Engineer: The site on this target is awkward. It is a long, greasy helical surface, but basic side chains run along it, an acidic one sits near one end, and strands and loops crowd its edge. A binder has to cover the nonpolar part without stranding charges. The target is a cyclic nucleotide-binding domain-containing protein from a Nitrospirota bacterium, and the binder is a 93-residue minibinder.
Target sequence: MSKEVIEQLKNIKDEMIFEFLNEQDFVIIAPFFELKNYPLGTIVFKEGEPGEFIGFVLSGKLEVKKQTEFKGNQLIIAILGKGSMVGELSIFDEHKRSATVEAVEDTNLLIIKNDSINSLIEQFPYIGAKLLKGLIRILSLRLRKATERLTNIF
Starting binder: DRDRDEDEEARIAREFIEIIEKFQESLDEFLEALDKMKDDTDSSVVKKILKQYIKLVPDFMDKVYDFFPNSTSGSSSKVFEIFFEIFFEFFFV

Co-folded model of the target and the binder:
């Protein structure tokens, strides 16, 4: 379990949130994660549910959908593949899921629950700081891209 | 009429951009605080800083969700649809 988790974390270590972690950090954080499989057609979580975990796509494909009144049923807003993070707002609190996430292939996630995130910060605050630094840098970059697109359109 | 609709859309876009930019200022302050930490900084101080800045994201998301009301319609609904697509392309839930 922990050896497989360490291997999967190293496989995605240069993606997003893990940029500032070293080899020993991965060994330390591995027990806070778990592997979970979602067969094709399985709902990972639904819009409106409390956010209780973050996932990292190891393989497969997820579809992110949001209910809108203008389109009747649903609007597909993202497709997430290997290396993608899903549900990242759960780091910050029990925020309600803003969209429904469904596996559109057999998909393997690496999952960390909110309680495990809180325990990680309490036990290893310097590793927590490295993780939040990585996340915040990526969010800041993405928000700049969003404001540039909005400015160019409007 | 058309110029008025485009001006209103531009005003709405500027309001949303301002919300994002204020949040980015807070993120930059957080990154600076993390970069100034030394190896001998007390761990209780590190934990306090992390927990303080973790709350910035839910506060921001509350402002974003308040900006996109569920029953928005009319000409501004297309603008909100575009904002929603752009924003959630860069933010995964």
């Amino acid at each position: 379990m922990s050896k497989e988790v360490i291997e999967q974390l190293k496989n995605i270590k240069d993606e997003m949130i893990f940029e500032f972690l070293n080899e020993q950090d991965f060994v330390i954080i591995a027990p806070f994660f778990e592997l979970k499989n979602y067969p094709l057609g399985t709902i990972v979580f639904k819009e409106g549910e409390p956010g209780e975990f973050i996932g990292f796509v190891l393989s497969g494909k997820l579809e992110v959908k949001k209910q809108t009144e203008f389109k009747g049923n649903q609007l597909i807003i993202a497709i997430l593949g290997k290396g993608s993070m899903v549900g990242e707002l759960s780091i910050f609190d029990e925020h309600k899921r803003s969209a429904t996430v469904e596996a559109v292939e057999d998909t393997n996630l690496l999952i960390i629950k909110n309680d495990s995130i809180n325990s990680l910060i309490e036990q290893f605050p310097y590793i927590g700081a490295k993780l939040l630094k990585g996340l915040i840098r990526i969010l800041s970059l993405r928000l700049r891209k969003a404001t540039e697109r909005l400015t160019n359109i409007f | 009429d058309r110029d008025r609709d485009e001006d209103e859309e531009a005003r709405i876009a500027r309001e949303f951009i301002e919300i994002i930019e204020k949040f980015q200022e807070s993120l930059d302050e957080f990154l600076e605080a993390l970069d100034k930490m030394k190896d001998d900084t007390d761990s209780s101080v590190v934990k306090k800083i992390l927990k303080q800045y973790i709350k910035l994201v839910p506060d921001f998301m509350d402002k974003v969700y308040d900006f996109f009301p569920n029953s928005t319609s009319g000409s501004s609904s297309k603008v909100f649809e575009i904002f929603f697509e752009i924003f959630f392309e860069f933010f995964f839930v």

Analyst: The binder meets that surface with three helices and a C-terminal tail. In helix 1, F16, I20, L27 and L31 run along target residues L150, L143, S140 and I136, while D35 pairs with the target's K133. In helix 2, K47 pairs with the target's E122. Helix 3 and the tail reach the strands and the target's R142 and R149. Every structure and every outcome we discuss is computed from modeled complexes; none is a measurement.

Engineer: The starting binder is the reference, then. Round one pairs E9Y with Q24W, both in helix 1. E9 lies against the target's F154. Q24 touches L143, and its side chain hydrogen-bonds to the backbone of S140. Does the pair strengthen binding?

Analyst: No, predicted binding gets weaker, so the reference stays. Y9 keeps F154 and adds I153, and W24 covers S140, L143 and R144, but the hydrogen bond from position 24 is gone. Tryptophan has no amide to replace glutamine's, which may contribute. The two mutations came together, so neither can be blamed alone.

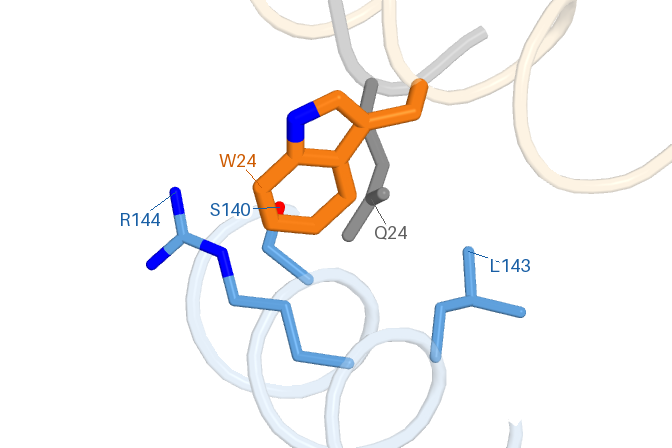
Close-up of Q24W, with the old side chain in gray, the new one in orange and target residues S140, L143 and R144 in blue. Throughout, dashed lines are the polar contacts of just the one model drawn; the text follows the consensus of the predictions, so the two can differ.

Engineer: Next, L27V with S43D. L27 is mid-helix 1, against the target's I136 and S140. S43 opens helix 2 and only grazes P125 and Y126. Keep, cut, or indifferent?

Analyst: Cut; predicted binding worsens by a large margin. The model finds no placement of this variant it can trust, so there are no new contacts to read. Valine is still nonpolar, while aspartate brings a charge near the target's E122, where repulsion is plausible. The pairing leaves that unproven.

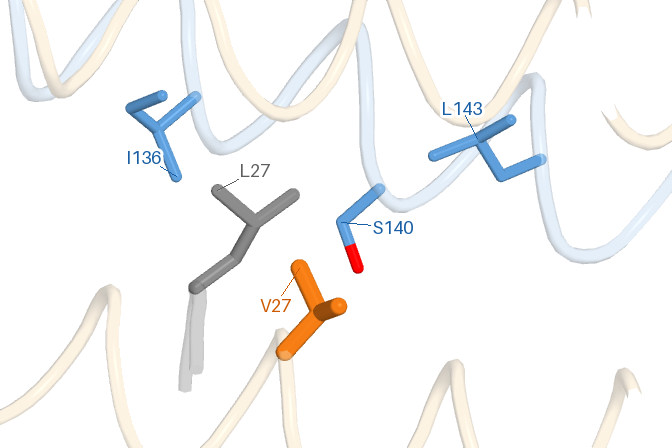
Close-up of L27V, the variant laid onto the earlier design's pose, with target residues I136, S140 and L143.

Engineer: Against the same reference, K38I and F90Y. K38 is in the loop after helix 1, just brushing the target's Y126. F90 is in the tail, against R142, K145, A146 and R149. Is binding gained or reduced?

Analyst: Reduced, and heavily, in the prediction. Again the complex has no dependable arrangement, so the contacts can't explain the loss. K38I removes a charge and F90Y adds a hydroxyl, but nothing here separates their effects.

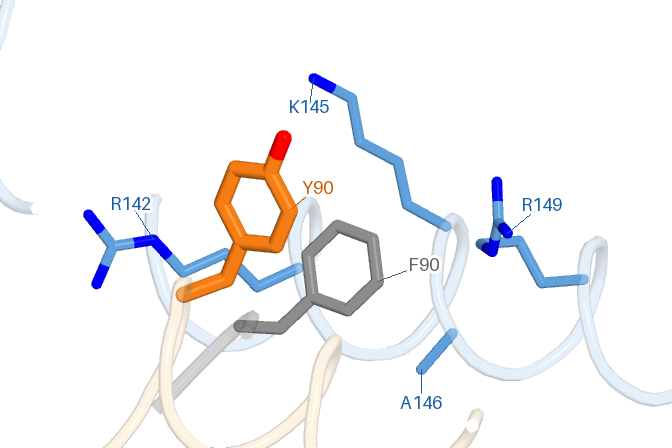
Close-up of F90Y, with target residues R142, K145, A146 and R149.

Engineer: Back to L27, now alone: L27T. The leucine touches I136 and S140. Is this likely to strengthen binding?

Analyst: No, it is probably neutral by the model's estimate, and the reference holds. T27 keeps I136 but loses S140. Elsewhere, L50 lets go of I121 and P58 of D93. Threonine is smaller and more polar than leucine, yet the interface seems to absorb the change. That makes it less likely that trimming L27 was enough by itself to sink the earlier pair.

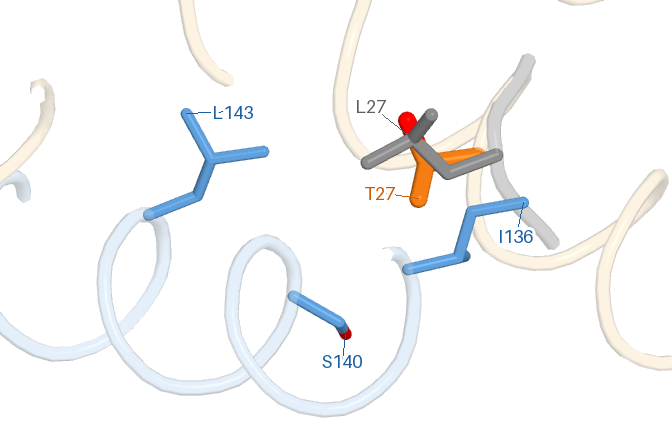
Close-up of L27T, with target residues I136, S140 and L143.

Engineer: And F90 alone, as F90V? The phenylalanine lies across R142, K145, A146 and R149. Would that be an affinity-maturing change?

Analyst: No, predicted affinity stays flat. V90 touches only R142, and two neighboring contacts go as well: P58 with D93 and F91 with L143. The smaller side chain plausibly explains the reduced reach, but the model puts little price on it. The reference is unchanged.

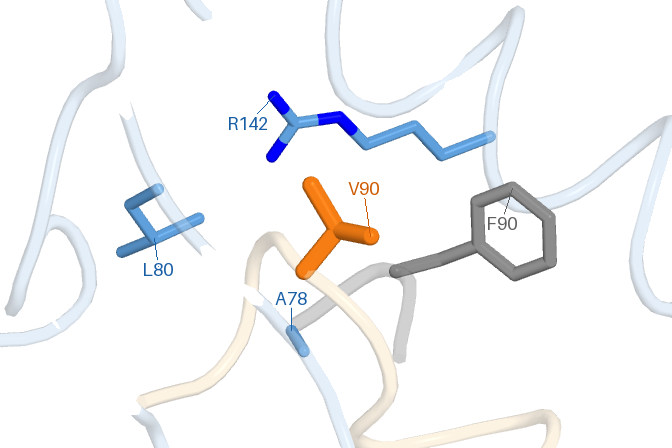
Close-up of F90V, the old binder laid onto the new pose, with target residues A78, L80 and R142.

Engineer: F84A, in helix 3. F84 rests on the target's K66 and nothing else. If it were made, would the result be a stronger or weaker binder?

Analyst: Neither; it is predicted to be comparable to the reference, which stays. A84 makes no lasting contact with the target. Losing one aromatic ring from a lone lysine appears to cost little.

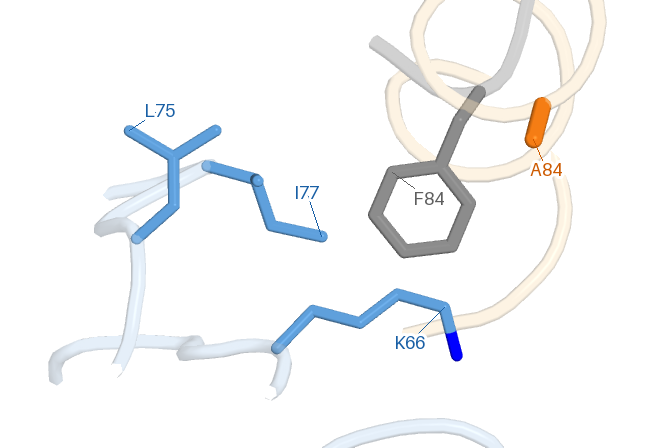
Close-up of F84A, with target residues K66, L75 and I77.

Engineer: F88L, also in helix 3. F88 packs against the target's I77 and S98. Does the mutation strengthen binding?

Analyst: Yes, it is predicted to strengthen binding, and it becomes the new reference. L88 keeps I77 and gives up S98, and the whole binder resettles. F23 and L27 now reach L139, and L34 reaches L132. In exchange, T41 loses its backbone hydrogen bond to Y126, V46 loses Y126 and K47 loses P125. One inference is that the smaller leucine lets helix 1 sit better on the target's leucines.

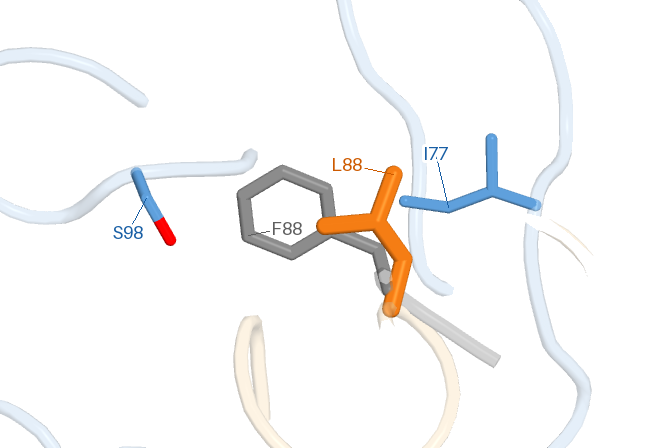
Close-up of F88L, with target residues I77 and S98.

Engineer: With L88 in place, K47R. K47 in helix 2 touches I121 and E122 and forms a salt bridge with E122. Keep, cut, or indifferent?

Analyst: Cut; the model expects weaker binding. R47 keeps the salt bridge, adds a side-chain hydrogen bond to the backbone of E122, and swaps I121 for P125. The binder shifts, though: T41 and V46 regain Y126 and L50 gains A129, while I17 loses T147, F23 loses L139 and L34 loses L132. Charge is conserved, so charge can't be the reason. Arginine's larger size may disturb the fit.

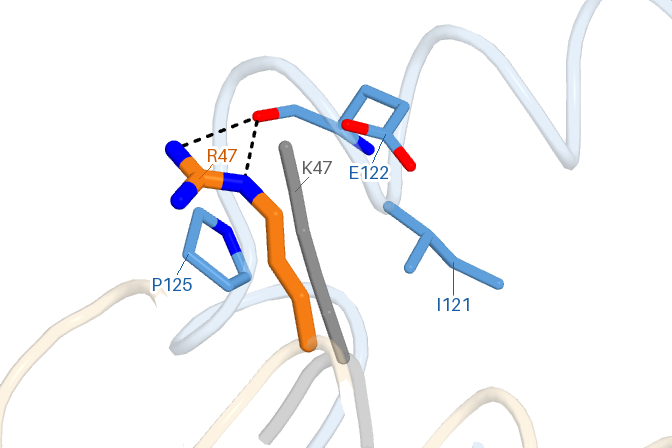
Close-up of K47R, the old binder laid onto the new pose, with target residues I121, E122 and P125.

Engineer: Same reference: A13Y with K47A. A13 in helix 1 touches F154, and K47 has the contacts you just described. Is binding gained or reduced?

Analyst: Reduced, by a large predicted margin. Y13 looks productive by itself: it packs on L150 and F154, and its side chain hydrogen-bonds to the backbone of L150 and T151. A47 merely skims P125, and its salt bridge is gone, because alanine has no charge to offer E122. The binder also shifts, and E9 loses F154, I17 loses T147 and F23 loses L139. The missing salt bridge is a reasonable suspect, but the shared round can't confirm it.

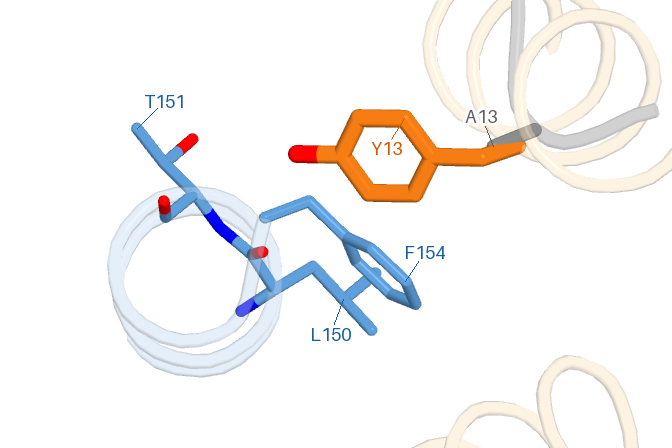
Close-up of A13Y, the old binder laid onto the new pose, with target residues L150, T151 and F154.

Engineer: F23E with K47L, then. F23 in helix 1 packs on L139 and L143; K47 still pairs with E122. Is the combination likely to strengthen binding?

Analyst: No, it probably weakens it, according to the prediction, so the reference stands. E23 keeps only L143. L47 still touches I121 and E122 but can't form the salt bridge. K51 picks up a salt bridge with E122 instead, which evidently doesn't rescue the design. A charge among leucines and a lost charge beside E122 are both unfavorable on paper, and their shares are unknown.

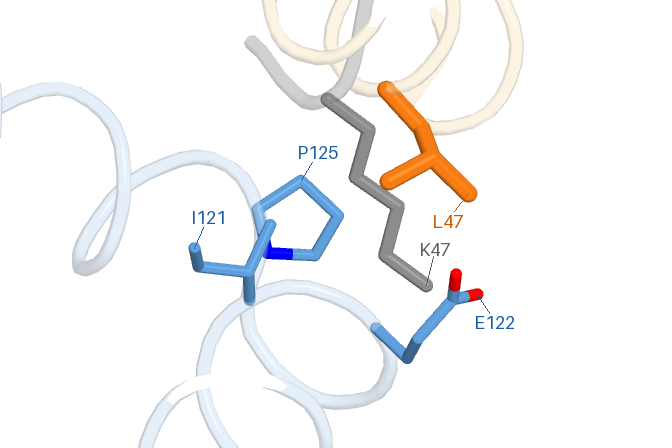
Close-up of K47L, the old binder laid onto the new pose, with target residues I121, E122 and P125.

Engineer: Q24D and F90E. Q24's side chain hydrogen-bonds to the backbone of S140 and packs on L143. In this reference, F90 sits on M85, I138 and R142. Would the pair mature affinity?

Analyst: No, it is predicted to erode affinity badly. D24 still hydrogen-bonds to S140 but no longer packs on L143. E90 moves to K145, A146 and R149 and forms a salt bridge with R149. F23 and L27 both lose L139. The new salt bridge may not repay the nonpolar contacts given up, though the two mutations can't be separated.

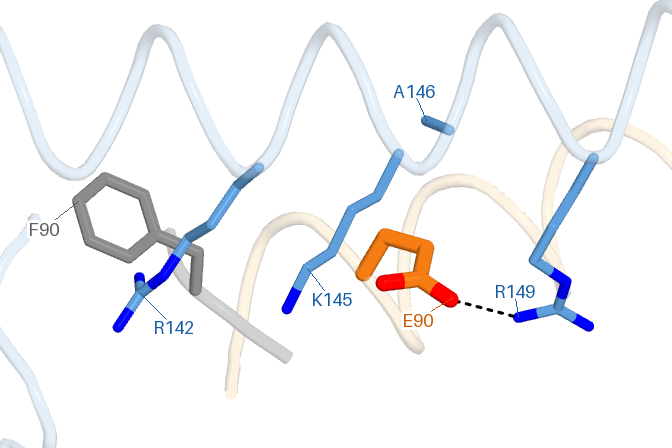
Close-up of F90E, the old binder laid onto the new pose, with target residues R142, K145, A146 and R149.

Engineer: F23M with F92P. F23 packs on L139 and L143, and F92, near the end of the tail, only grazes E88 and S98. Would you call the result a stronger or weaker binder?

Analyst: Stronger, by the model's reckoning, and this pair joins F88L in the new reference. M23 keeps L143 and drops L139. P92 still makes only glancing contact, with E88, L89 and S98. I86 gains R142 and L88 gains A78, while I17 loses T147, I82 loses F154 and Q24 loses its hydrogen bond to the S140 backbone. Those contacts don't clearly explain the gain, and credit can't be split between the two.

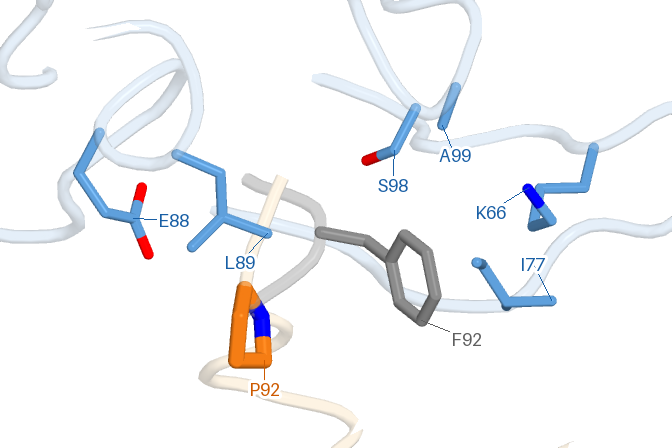
Close-up of F92P, with target residues K66, I77, E88, L89, S98 and A99.

Engineer: From there, V57E. V57 is in helix 2, against the target's L89. Does it strengthen binding?

Analyst: No, predicted binding gets weaker. E57 holds no steady contact with the target. Y53 gains L132, but E9 loses F154, F60 loses L143 and I86 loses its backbone hydrogen bond to R142. A charged side chain is a poor match for a leucine, which likely contributes. The reference stays.

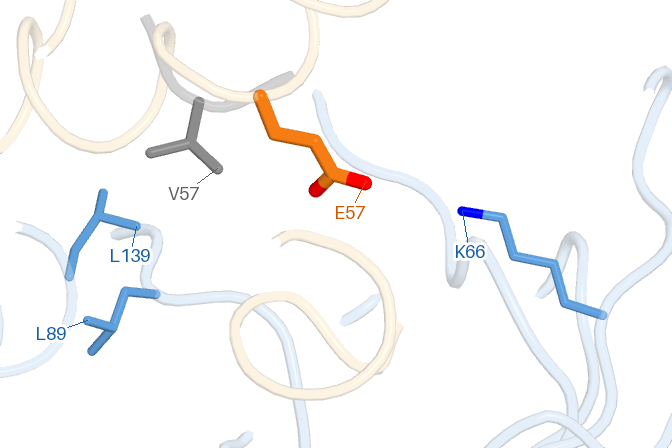
Close-up of V57E, with target residues K66, L89 and L139.

Engineer: T41M, in the loop before helix 2. T41 touches P125. Keep, cut, or indifferent?

Analyst: Cut; binding is predicted to worsen. M41 actually touches more, namely P125, Y126 and A129, while L31 loses R137. That single loss hardly accounts for the result, so the contacts leave it unexplained. More contact isn't automatically better here.

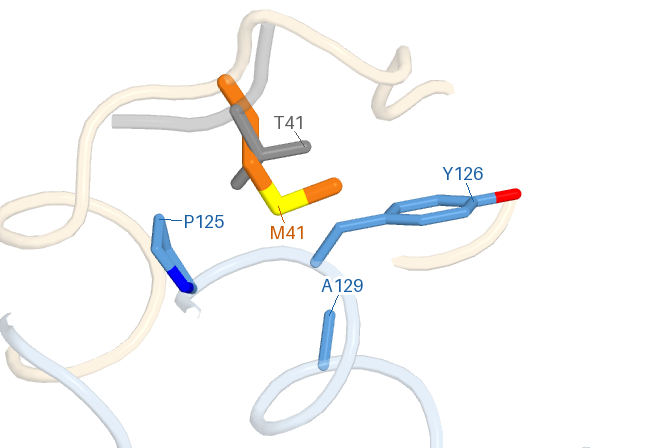
Close-up of T41M, with target residues P125, Y126 and A129.

Engineer: D39G, in the same loop. D39 packs on the target's Y126. Is binding gained or reduced?

Analyst: Neither; the prediction has it unchanged, so D39 remains in the reference. G39 barely meets Y126, as expected with no side chain, and K78 gains I153. The aspartate's contact seems to be worth little.

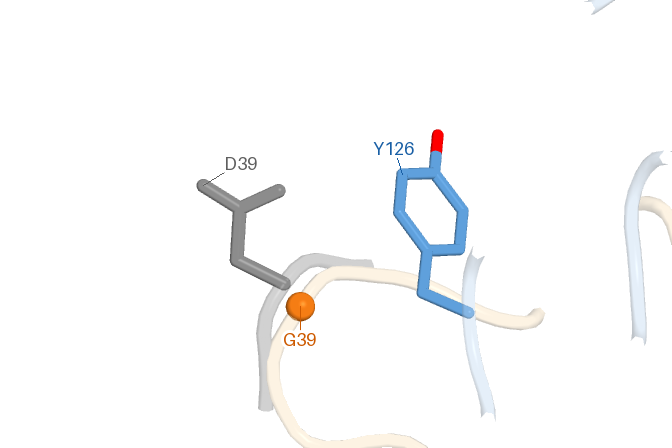
Close-up of D39G, with target residue Y126.

Engineer: So which design is best overall, and how does it compare with the start?

Analyst: The one carrying F23M, F88L and F92P. It is predicted to bind far more strongly than the starting binder, and its modeled interface is confident. Whether it truly binds is unknown.
Final binder: DRDRDEDEEARIAREFIEIIEKMQESLDEFLEALDKMKDDTDSSVVKKILKQYIKLVPDFMDKVYDFFPNSTSGSSSKVFEIFFEIFLEFFPV

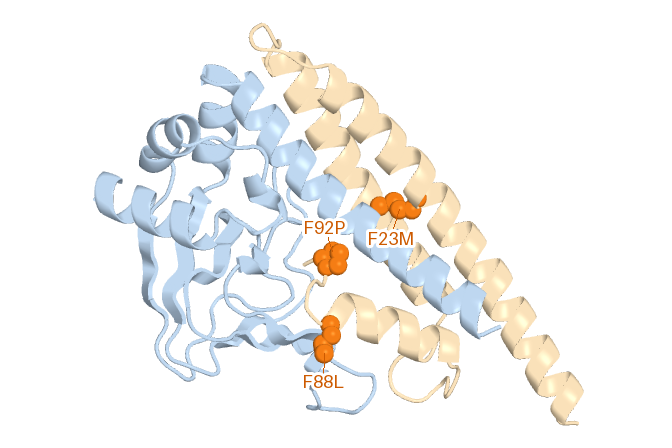
The whole final complex, with the target in pale blue, the binder in pale orange and the side chains that differ from the start as orange spheres.

Engineer: What does this target want from a binder?

Analyst: The predictions favor a nonpolar face on helix 1. F16, I20, M23, L27, F30, L31 and L34 cover the stretch from L150 to L132, with D35 paired to K133. Position 27 tolerates threonine. Position 23 accepts methionine in a winning pair, while glutamate there belongs to a losing one.

In helix 2, position 47 favors lysine facing E122. Arginine alone is worse despite keeping the charge, and alanine and leucine both appear in losing pairs. V57 should stay nonpolar against L89, and position 41 favors threonine over methionine.

In helix 3, leucine at 88 is the clearest single gain: a modest nonpolar side chain suits I77 and A78. Position 90 tolerates valine, whereas tyrosine and glutamate there appear only in pairs that fail badly, so polar groups are suspect but not convicted. At Q24, both tested replacements sit in losing pairs, which makes glutamine the cautious choice. F84 and D39 look like freer positions, since trimming either costs little in the model.

What to avoid is a charge facing the target's leucines, a lost partner for E122, and added bulk justified only by a longer list of contacts.